User: The target is an ABM domain-containing protein: MVLISVTRLHLRAPRYLPAFLWHNIMSVWQILNTPGFLSGKLFRDEHGAFWTLTAWKDELAMRNYRNSGSHRQAMRYLPHWCDEVAVVHWQQLDSNLPDTNKAHYCMVAEGHFTKVLHPSVAHQRREIPSPTSPKAIALHPLKKS

The starting antibody Fv, numbered sequentially along each chain, is: VH: QVQLQESGPGLVKPSETLSLTCTVSGFSVSDYALHWVRQAPGKGLEWLGVIYPSRATLYNTPFTSRLTISVDTSKNQFSLKLSSVTAADTAVYYCARLRFGEDSHWGQGTLVTVSS VL: EIVLTQSPDFQSVTPKEKVTITCRASQSVGDGLHWYQQKPDQSPKLLIKHVIVRMSGIPSRFSGSGSGTDFTLTINSLEAEDAATYYCQQIQNPLWTFGQGTKLEIK

A model of the two together, with the target as the first chain:
């Protein structure tokens, strides 16, 4: 079984964008070199939210990425920078990343809404707007062995 | 420990509203998709609907006009109301927490009989 | 609506025999097909998720196969405790549906 992870983040103010983008770049570099990472897709939707879709060999590989390096450090800042944070994980047989409709459905159906310091009204109500088909950045592992 | 338990009247008169409550423990009703499934005597399982953490609901097509699923977070419960019942609504009703094929947690079921 | 049709509806089986139950979907369900076991007066129990993945604690005599629209649950050496009704379920469409059930009895 492959693990699919979907994360949606919304910044509470534009002033956090430079710091967020820096940590995002470092987290992307980390993921491309992480054992067990299979593929990913990044996009920003029309509501300004940042979506990260990733496929992993197993849950352990995904957890090792989350809890280490630049991503671990970025996670300490998310409650301060973001007014909306939601995450969902599921297992499937193939490694195909979900399309935007599937990602949104899974998030609405079983998403975990992470506690943030300054939640938006949408976050308090657990509302996630449907993303329209934005341009996405594909991520593939750099490390072969 | 995850547990779900159905409760409500075992007998409902035709044309009235069937009302059931599911009391849960081991998790918050706010955090999971929560389902109702029924089974008429001697028949198969019939999925009725779901309420998501967002409070959005989805109902099986035959029930869209008669079914209401809701959540009471203060009591950690979710409920079913099925209006305008007939004898065809006689069934064992299950509440369940059914995750994307990863977990499956069911209540014990409660028989509701629709009879005059 | 995705209709799931099981075959057979009922089967009387001798212990140690191989049992095959089929589930046919009216349209493709990908890998979004599950198998449930329900014993008399009990709640349904998930046996196999995503066509082939046995749930924890499910004996290895249970196996699933198939793809697209045609799926099979196999019990390779039936035990007396396997007497139950079996249901397939699809989760590909958010409007979930179950098959009509297959009842297995022991001779």
């Amino acid at each position: 079984m492959v693990l699919i992870s979907v994360t949606r983040l919304h910044l509470r103010a534009p002033r956090y964008l430079p710091a967020f983008l820096w940590h995002n770049i470092m987290s992307v570099w980390q993921i491309l070199n992480t054992p067990g990472f299979l593929s990913g897709k990044l996009f920003r939707d029309e509501h300004g939210a940042f979506w990260t879709l990733t496929a992993w060999k197993d849950e352990l590989a995904m957890r090792n990425y989350r809890n280490s390096g630049s991503h671990r450090q970025a996670m300490r800042y998310l409650p301060h920078w973001c007014d909306e944070v939601a995450v969902v994980h599921w297992q499937q047989l193939d490694s195909n990343l979900p399309d935007t409709n599937k990602a949104h459905y899974c998030m609405v159906a079983e998403g975990h809404f992470t506690k943030v310091l300054h939640p938006s009204v949408a976050h308090q109500r657990r509302e996630i707007p449907s993303p329209t088909s934005p341009k996405a950045i594909a991520l593939h592992p750099l490390k072969k062995s | 420990q995850v547990q779900l338990q159905e409760s409500g009247p075992g007998l409902v008169k035709p044309s009235e509203t069937l009302s059931l409550t599911c009391t849960v423990s081991g998790f918050s009703v706010s955090d999971y998709a929560l389902h109702w499934v029924r089974q008429a005597p001697g028949k198969g399982l019939e999925w009725l609907g779901v309420i998501y953490p967002s409070r959005a609901t989805l109902y099986n097509t035959p029930f869209t006009s008669r079914l209401t699923i809701s959540v009471d977070t203060s009591k950690n419960q979710f409920s079913l109301k099925l209006s305008s019942v007939t004898a065809a609504d006689t069934a064992v009703y299950y509440c369940a927490r059914l995750r994307f094929g990863e977990d499956s947690h069911w209540g014990q079921g409660t028989l509701v009989t629709v009879s005059s | 609506e995705i209709v799931l049709t099981q075959s057979p509806d009922f089967q009387s089986v001798t212990p140690k025999e191989k049992v095959t139950i089929t589930c046919r979907a009216s349209q493709s369900v990908g890998d979004g097909l599950h198998w449930y076991q329900q014993k008399p007066d009990q709640s349904p129990k998930l046996l196999i998720k995503h066509v082939i993945v046995r749930m924890s604690g499910i004996p290895s005599r249970f196996s699933g196969s198939g793809s697209g629209t045609d799926f099979t649950l196999t019990i390779n050496s039936l035990e007396a405790e396997d007497a139950a009704t079996y249901y397939c379920q699809q989760i590909q469409n958010p409007l979930w549906t179950f098959g009509q059930g297959t009842k297995l009895e022991i001779k």

Expert: All structures and binding outcomes here are computed predictions, not measurements.

User: Does swapping heavy-chain tyrosine 52 to isoleucine, serine 54 to glutamate and arginine 99 to histidine make this binder stickier?

Expert: In CDR-H2, Tyr52 rests on target Ala109 and Ser54 on target Arg126, while Arg99 in CDR-H3 salt-bridges target Glu110. The variant is predicted to be far less sticky, so the start remains the baseline. No reliable pose emerges, though losing the salt bridge may contribute.

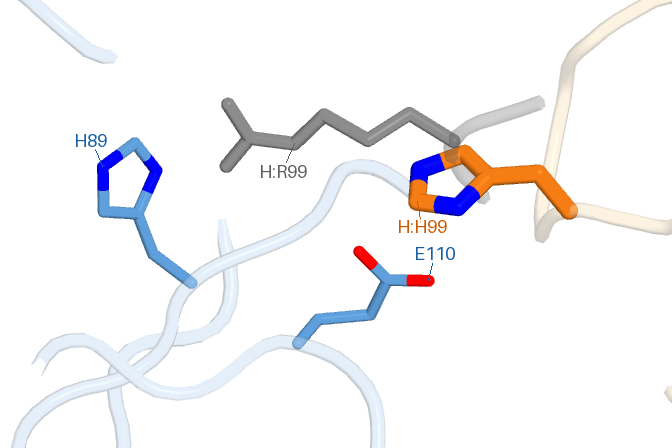
Heavy-chain arginine 99 to histidine, with the old side chain gray, the new one orange, and target His89 and Glu110 blue. Each close-up shows one of several predicted models, with close polar atoms joined by dashes; the discussion ignores those that don't recur across predictions.

User: I'm worried heavy-chain serine 30 to glutamine with light-chain lysine 49 to serine might wreck binding. Should I be?

Expert: Ser30 in CDR-H1 hydrogen-bonds through its backbone to target Arg126, and framework Lys49 bonds to target Gln91. No, predicted binding seems unchanged, and the baseline stays. Gln30 only grazes Arg126 and Ser49 makes no lasting contact, but new CDR-H2 packing on target Val108, Arg126 and Glu127 may compensate.

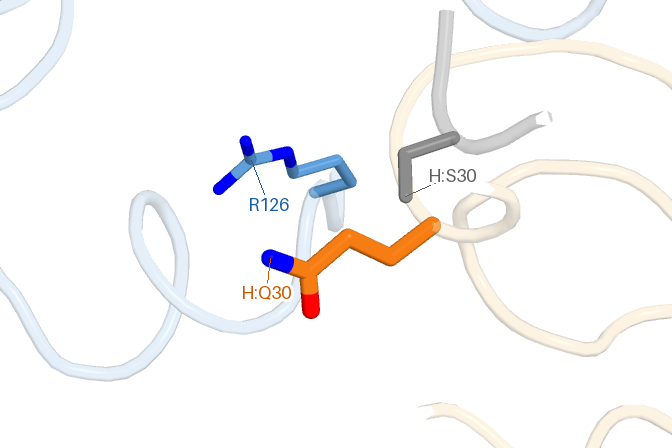
Heavy-chain serine 30 to glutamine, beside target Arg126.

User: What happens with heavy-chain phenylalanine 100 to tryptophan and light-chain aspartate 31 to leucine?

Expert: Phe100 in CDR-H3 lies against target Trp90, Cys106, Ala109 and Glu110. Asp31 in CDR-L1 touches target Leu93 and hydrogen-bonds to its backbone. Predicted binding deteriorates sharply. There is no dependable pose, but tryptophan may be too bulky, and leucine's side chain cannot hydrogen-bond.

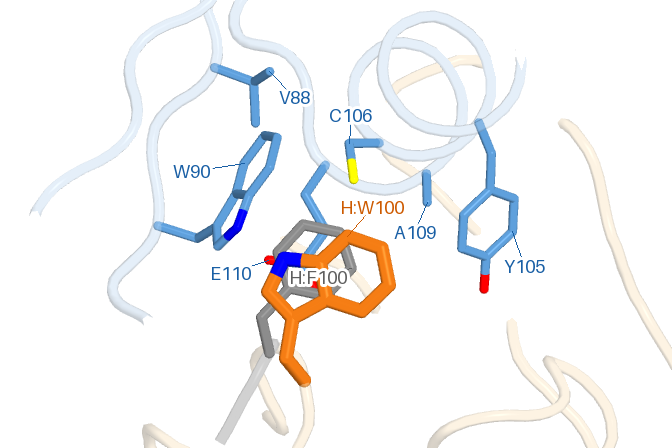
Heavy-chain phenylalanine 100 to tryptophan, near target Trp90, Cys106, Ala109 and Glu110.

User: Is binding worse or better with light-chain aspartate 31 to leucine and histidine 50 to lysine?

Expert: Asp31 holds target Leu93, and His50 in CDR-L2 touches target Met1. Worse, the predictions suggest. The pose is uncertain, so contacts cannot show which swap is responsible.

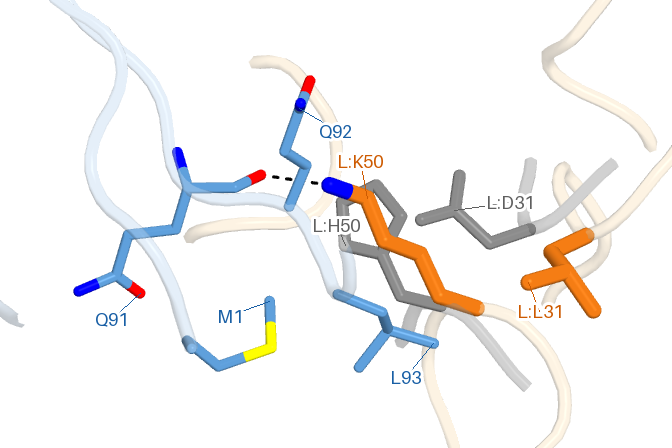
Light-chain histidine 50 to lysine and aspartate 31 to leucine, near target Met1 and Leu93.

User: Good or bad for binding: heavy-chain glycine 101 to phenylalanine?

Expert: Gly101 in CDR-H3 has no stable target contact. Good, by a large predicted margin, and this becomes the baseline. Phe101 nestles against target Trp90 and Cys106, probably filling hydrophobic space that glycine leaves empty. Heavy-chain Tyr52 gains target Val108, and light-chain Trp96 hydrogen-bonds to target Tyr105. Meanwhile heavy-chain Phe100 gives up Trp90, and light-chain His50 leaves target Met1.

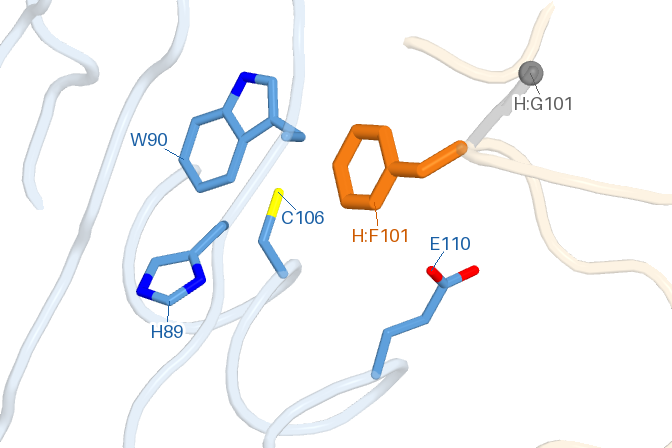
Heavy-chain glycine 101 to phenylalanine, near target Trp90 and Cys106.

User: Do heavy-chain arginine 99 to lysine and phenylalanine 101 to isoleucine make it stickier?

Expert: In this baseline Arg99 only brushes target Glu110, while Phe101 covers target Trp90 and Cys106. No, it is predicted to be far less sticky. No clear pose forms. Lysine keeps the charge, so the loss may reflect side-chain shape, including the missing ring.

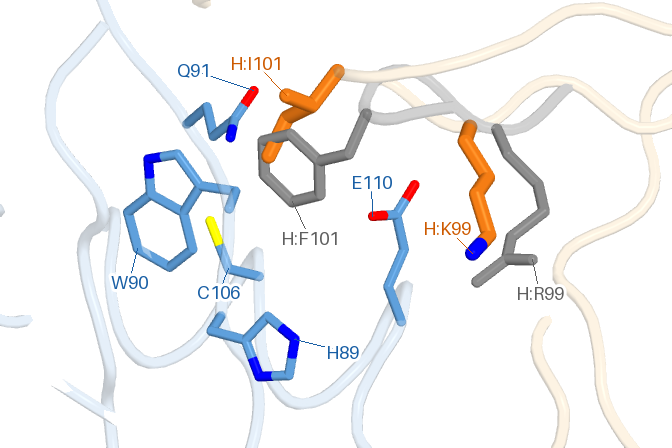
Heavy-chain phenylalanine 101 to isoleucine and arginine 99 to lysine, near target Trp90, Cys106 and Glu110.

User: Should I worry about heavy-chain serine 30 to lysine and arginine 99 to tyrosine, plus light-chain isoleucine 52 to valine?

Expert: Ser30 bonds to target Arg126, Arg99 skims target Glu110, and Ile52 in CDR-L2 meets target Leu93. Yes, binding is predicted to worsen greatly. The pose is unresolved. Removing a positive charge near Glu110 or adding one near Arg126 could be costly.

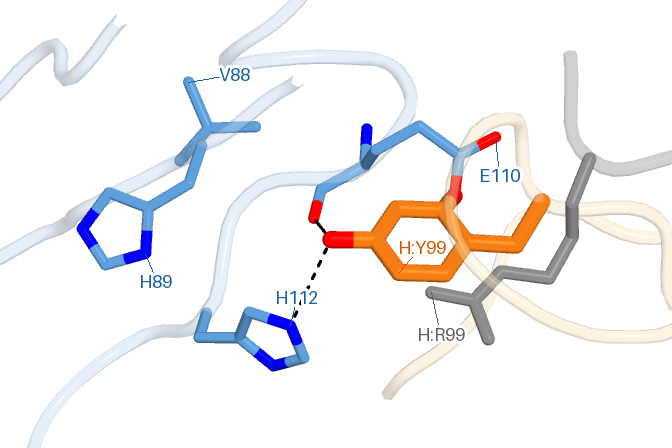
Heavy-chain arginine 99 to tyrosine, near target His89, Glu110 and His112.

User: What happens when the binder carries heavy-chain phenylalanine 100 to histidine?

Expert: Phe100 now sits on the target helix at Tyr105, Cys106, Ala109 and Glu110, its backbone bonding to Glu110. Modelled binding deteriorates greatly. No trustworthy pose remains, but a smaller, more polar ring probably suits this largely hydrophobic patch poorly.

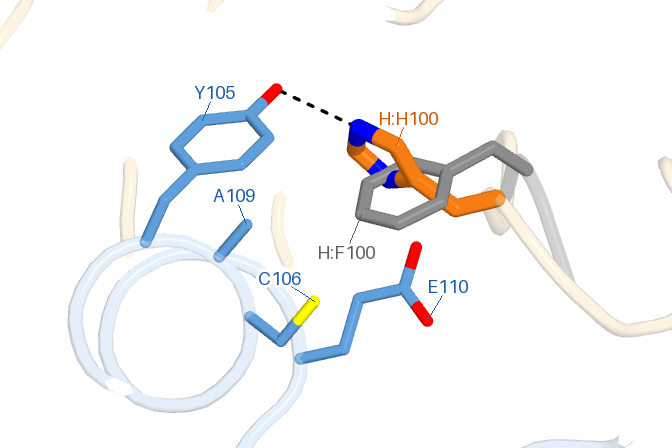
Heavy-chain phenylalanine 100 to histidine, near target Tyr105, Cys106, Ala109 and Glu110.

User: Does binding get worse or better with light-chain proline 94 to threonine?

Expert: Pro94 in CDR-L3 leans on target Tyr105. Worse, according to the prediction. Thr94 still touches Tyr105, so contacts don't explain the drop. Proline's rigidity may help shape the loop.

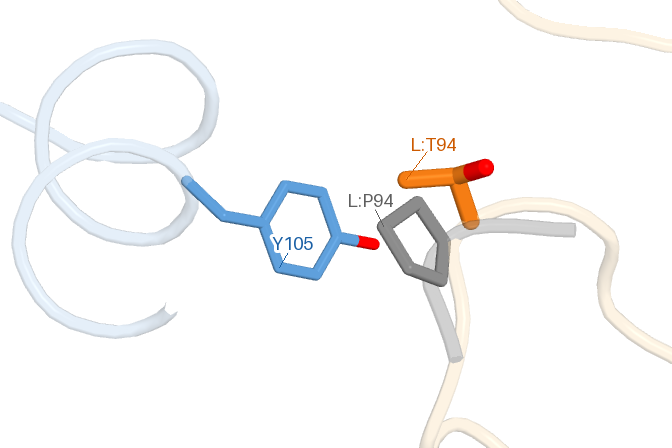
Light-chain proline 94 to threonine, beside target Tyr105.

User: Good or bad: heavy-chain alanine 33 to serine with light-chain aspartate 31 to phenylalanine?

Expert: Ala33 in CDR-H1 hardly reaches target Ala109, and Asp31 touches and hydrogen-bonds to target Leu93. Good for predicted binding, and both swaps join the baseline. Ser33 bonds to the Ala109 backbone, while Phe31 spreads over target Leu93 and Asp94. Light-chain Ile52 also gains target Met1, and light-chain Gln92 bonds to target Lys102. The added hydroxyl, the broader packing or both could be responsible.

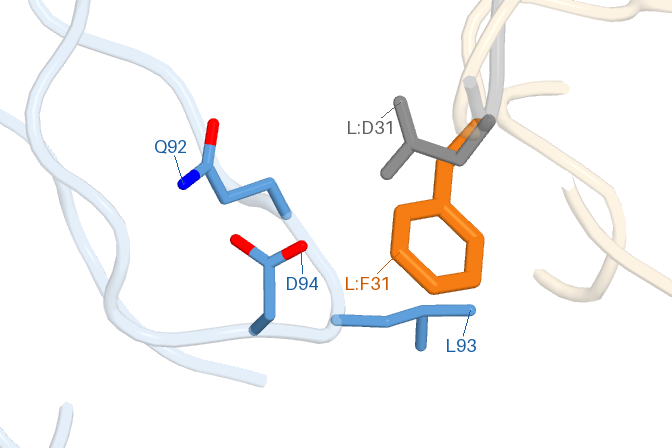
Light-chain aspartate 31 to phenylalanine, near target Leu93 and Asp94.

User: Is it stickier with heavy-chain aspartate 31 to phenylalanine and light-chain tryptophan 96 to tyrosine?

Expert: This Asp31, in CDR-H1, salt-bridges target Arg126, and Trp96 in CDR-L3 bonds to target Tyr105. No, it is predicted to be less sticky. Tyr96 keeps the bond, but the new phenylalanine merely rests against Arg126. Heavy-chain Pro53 loses Arg126, and light-chain Ile52 loses target Met1. The missing charge pair is a plausible cause, though it isn't isolated.

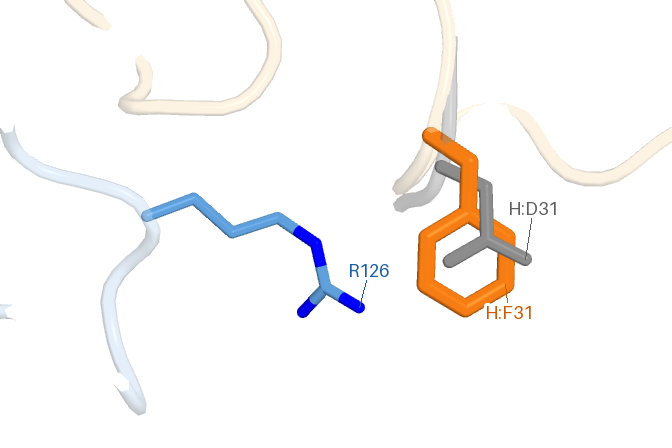
Heavy-chain aspartate 31 to phenylalanine, beside target Arg126.

User: I'm worried about light-chain phenylalanine 31 to leucine. Should I be?

Expert: Phe31 covers target Leu93 and Asp94. Yes, binding is predicted to worsen. Leu31 only grazes Asp94, and the light-chain contacts from Ile52 to target Met1 and Gln92 to target Lys102 disappear. Hydrophobicity alone seems insufficient without the ring's reach.

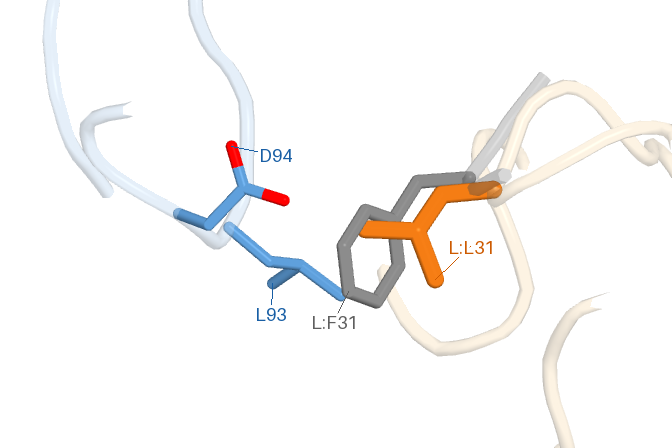
Light-chain phenylalanine 31 to leucine, near target Leu93 and Asp94.

User: What happens with heavy-chain serine 33 to isoleucine and light-chain isoleucine 52 to serine?

Expert: Ser33 bonds to the backbone of target Ala109, and Ile52 contacts target Met1 and Leu93. Predicted binding falls steeply. The pose is unreliable, but isoleucine lacks the hydroxyl and may crowd the helix, while serine offers Leu93 little hydrophobic surface.

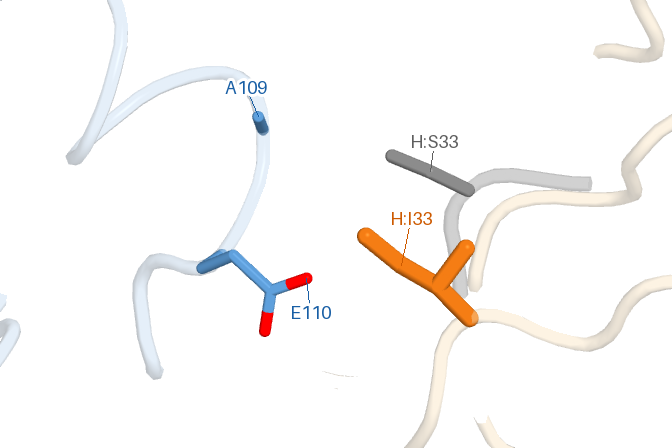
Heavy-chain serine 33 to isoleucine, near target Ala109 and Glu110.

User: Is binding worse or better with heavy-chain phenylalanine 100 to leucine, plus light-chain isoleucine 52 to valine and glutamine 92 to glutamate?

Expert: Phe100 lies on the target helix, Ile52 touches target Met1 and Leu93, and Gln92 in CDR-L3 bonds to target Lys102. Far better, the predictions say, and all three enter the baseline. Leu100 keeps the helix contacts, Val52 retains only Leu93, and Glu92 packs against Lys102 in a salt bridge. The backbone of light-chain Ile91 also bonds to target Tyr105, while heavy-chain Pro53 and light-chain Val53 lose their contacts. The new charge pair is an appealing explanation, but no swap can be credited alone.

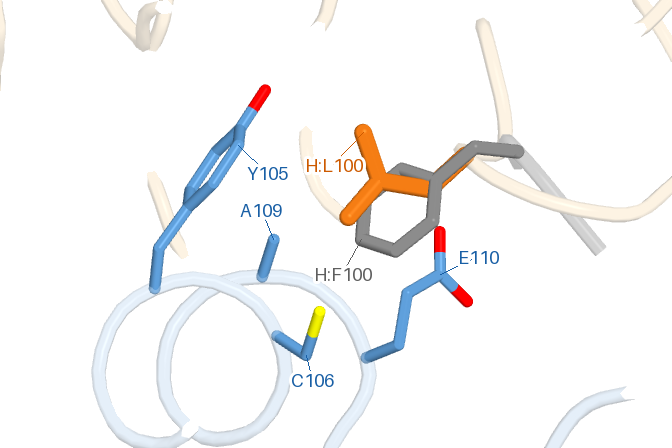
Heavy-chain phenylalanine 100 to leucine, near target Tyr105, Cys106, Ala109 and Glu110.

User: Good or bad: heavy-chain tyrosine 52 to phenylalanine with light-chain phenylalanine 31 to proline?

Expert: Tyr52 rests on target Val108 and Ala109, and Phe31 on target Leu93 and Asp94. Bad for predicted binding. Phe52 keeps its partners and adds target Tyr105, but Pro31 loses both of its own and just brushes target Lys102. Backbone bonds to the target from heavy-chain Ser30 and light-chain Ile91 also vanish. Proline looks the likelier cause, though the swaps come together.

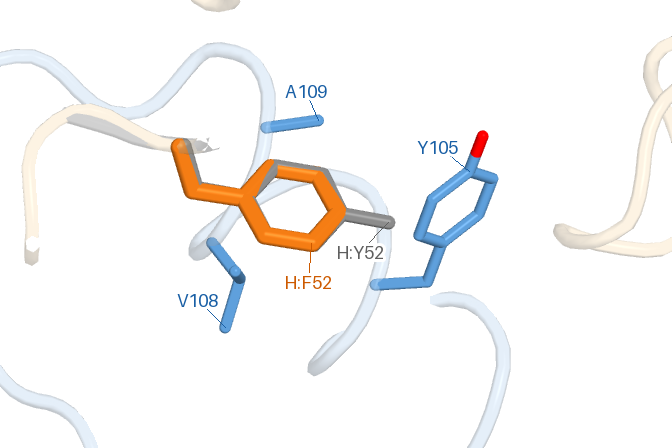
Heavy-chain tyrosine 52 to phenylalanine, near target Tyr105, Val108 and Ala109.

User: Does heavy-chain leucine 100 to lysine make it stickier?

Expert: Leu100 contacts target Tyr105, Cys106, Ala109 and Glu110. No, it is predicted to be far less sticky. Lys100 keeps Tyr105 and Glu110, without forming a salt bridge, and loses Cys106 and Ala109. Light-chain Ile91 also loses its bond to Tyr105. A charge probably fits this hydrophobic patch badly.

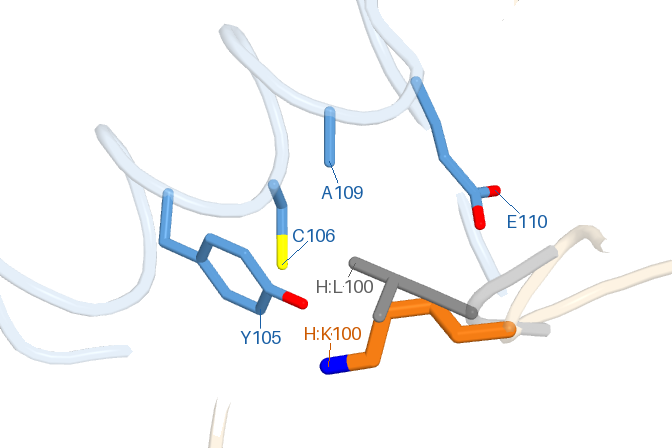
Heavy-chain leucine 100 to lysine, near target Tyr105, Cys106, Ala109 and Glu110.

User: Which design ranks best overall, and what does this target want?

Expert: The best, predicted to bind far better than the start, is: VH: QVQLQESGPGLVKPSETLSLTCTVSGFSVSDYSLHWVRQAPGKGLEWLGVIYPSRATLYNTPFTSRLTISVDTSKNQFSLKLSSVTAADTAVYYCARLRLFEDSHWGQGTLVTVSS VL: EIVLTQSPDFQSVTPKEKVTITCRASQSVGFGLHWYQQKPDQSPKLLIKHVVVRMSGIPSRFSGSGSGTDFTLTINSLEAEDAATYYCQQIENPLWTFGQGTKLEIK

It carries heavy-chain Ser33, Leu100 and Phe101, with light-chain Phe31, Val52 and Glu92.

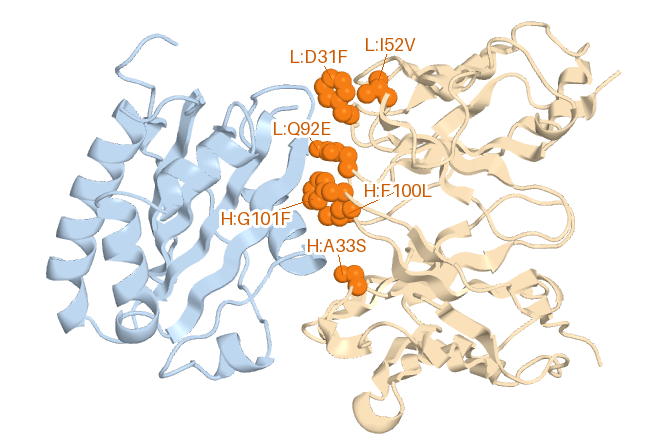
The final complex, with the target pale blue, the binder pale orange and side chains that differ from the start as orange spheres.

The predictions favor a hydrophobic center, with heavy-chain Phe101 against target Trp90 and Cys106, and leucine or phenylalanine at heavy-chain 100 on the helix. They also favor an aromatic ring at light-chain 31 over target Leu93 and Asp94, and light-chain Pro94 beside target Tyr105.

Around that center, the favored design bonds a small hydroxyl, heavy-chain Ser33, to the backbone of target Ala109. It also matches charges, pairing heavy-chain Asp31 and Arg99 with target Arg126 and Glu110, and light-chain Glu92 with target Lys102.

Single swaps argue against histidine or lysine at heavy-chain 100, leucine at light-chain 31 and threonine at light-chain 94. Combined swaps suggest, less certainly, avoiding tryptophan at heavy-chain 100, bulk at heavy-chain 33, and replacement of heavy-chain Asp31 or Arg99.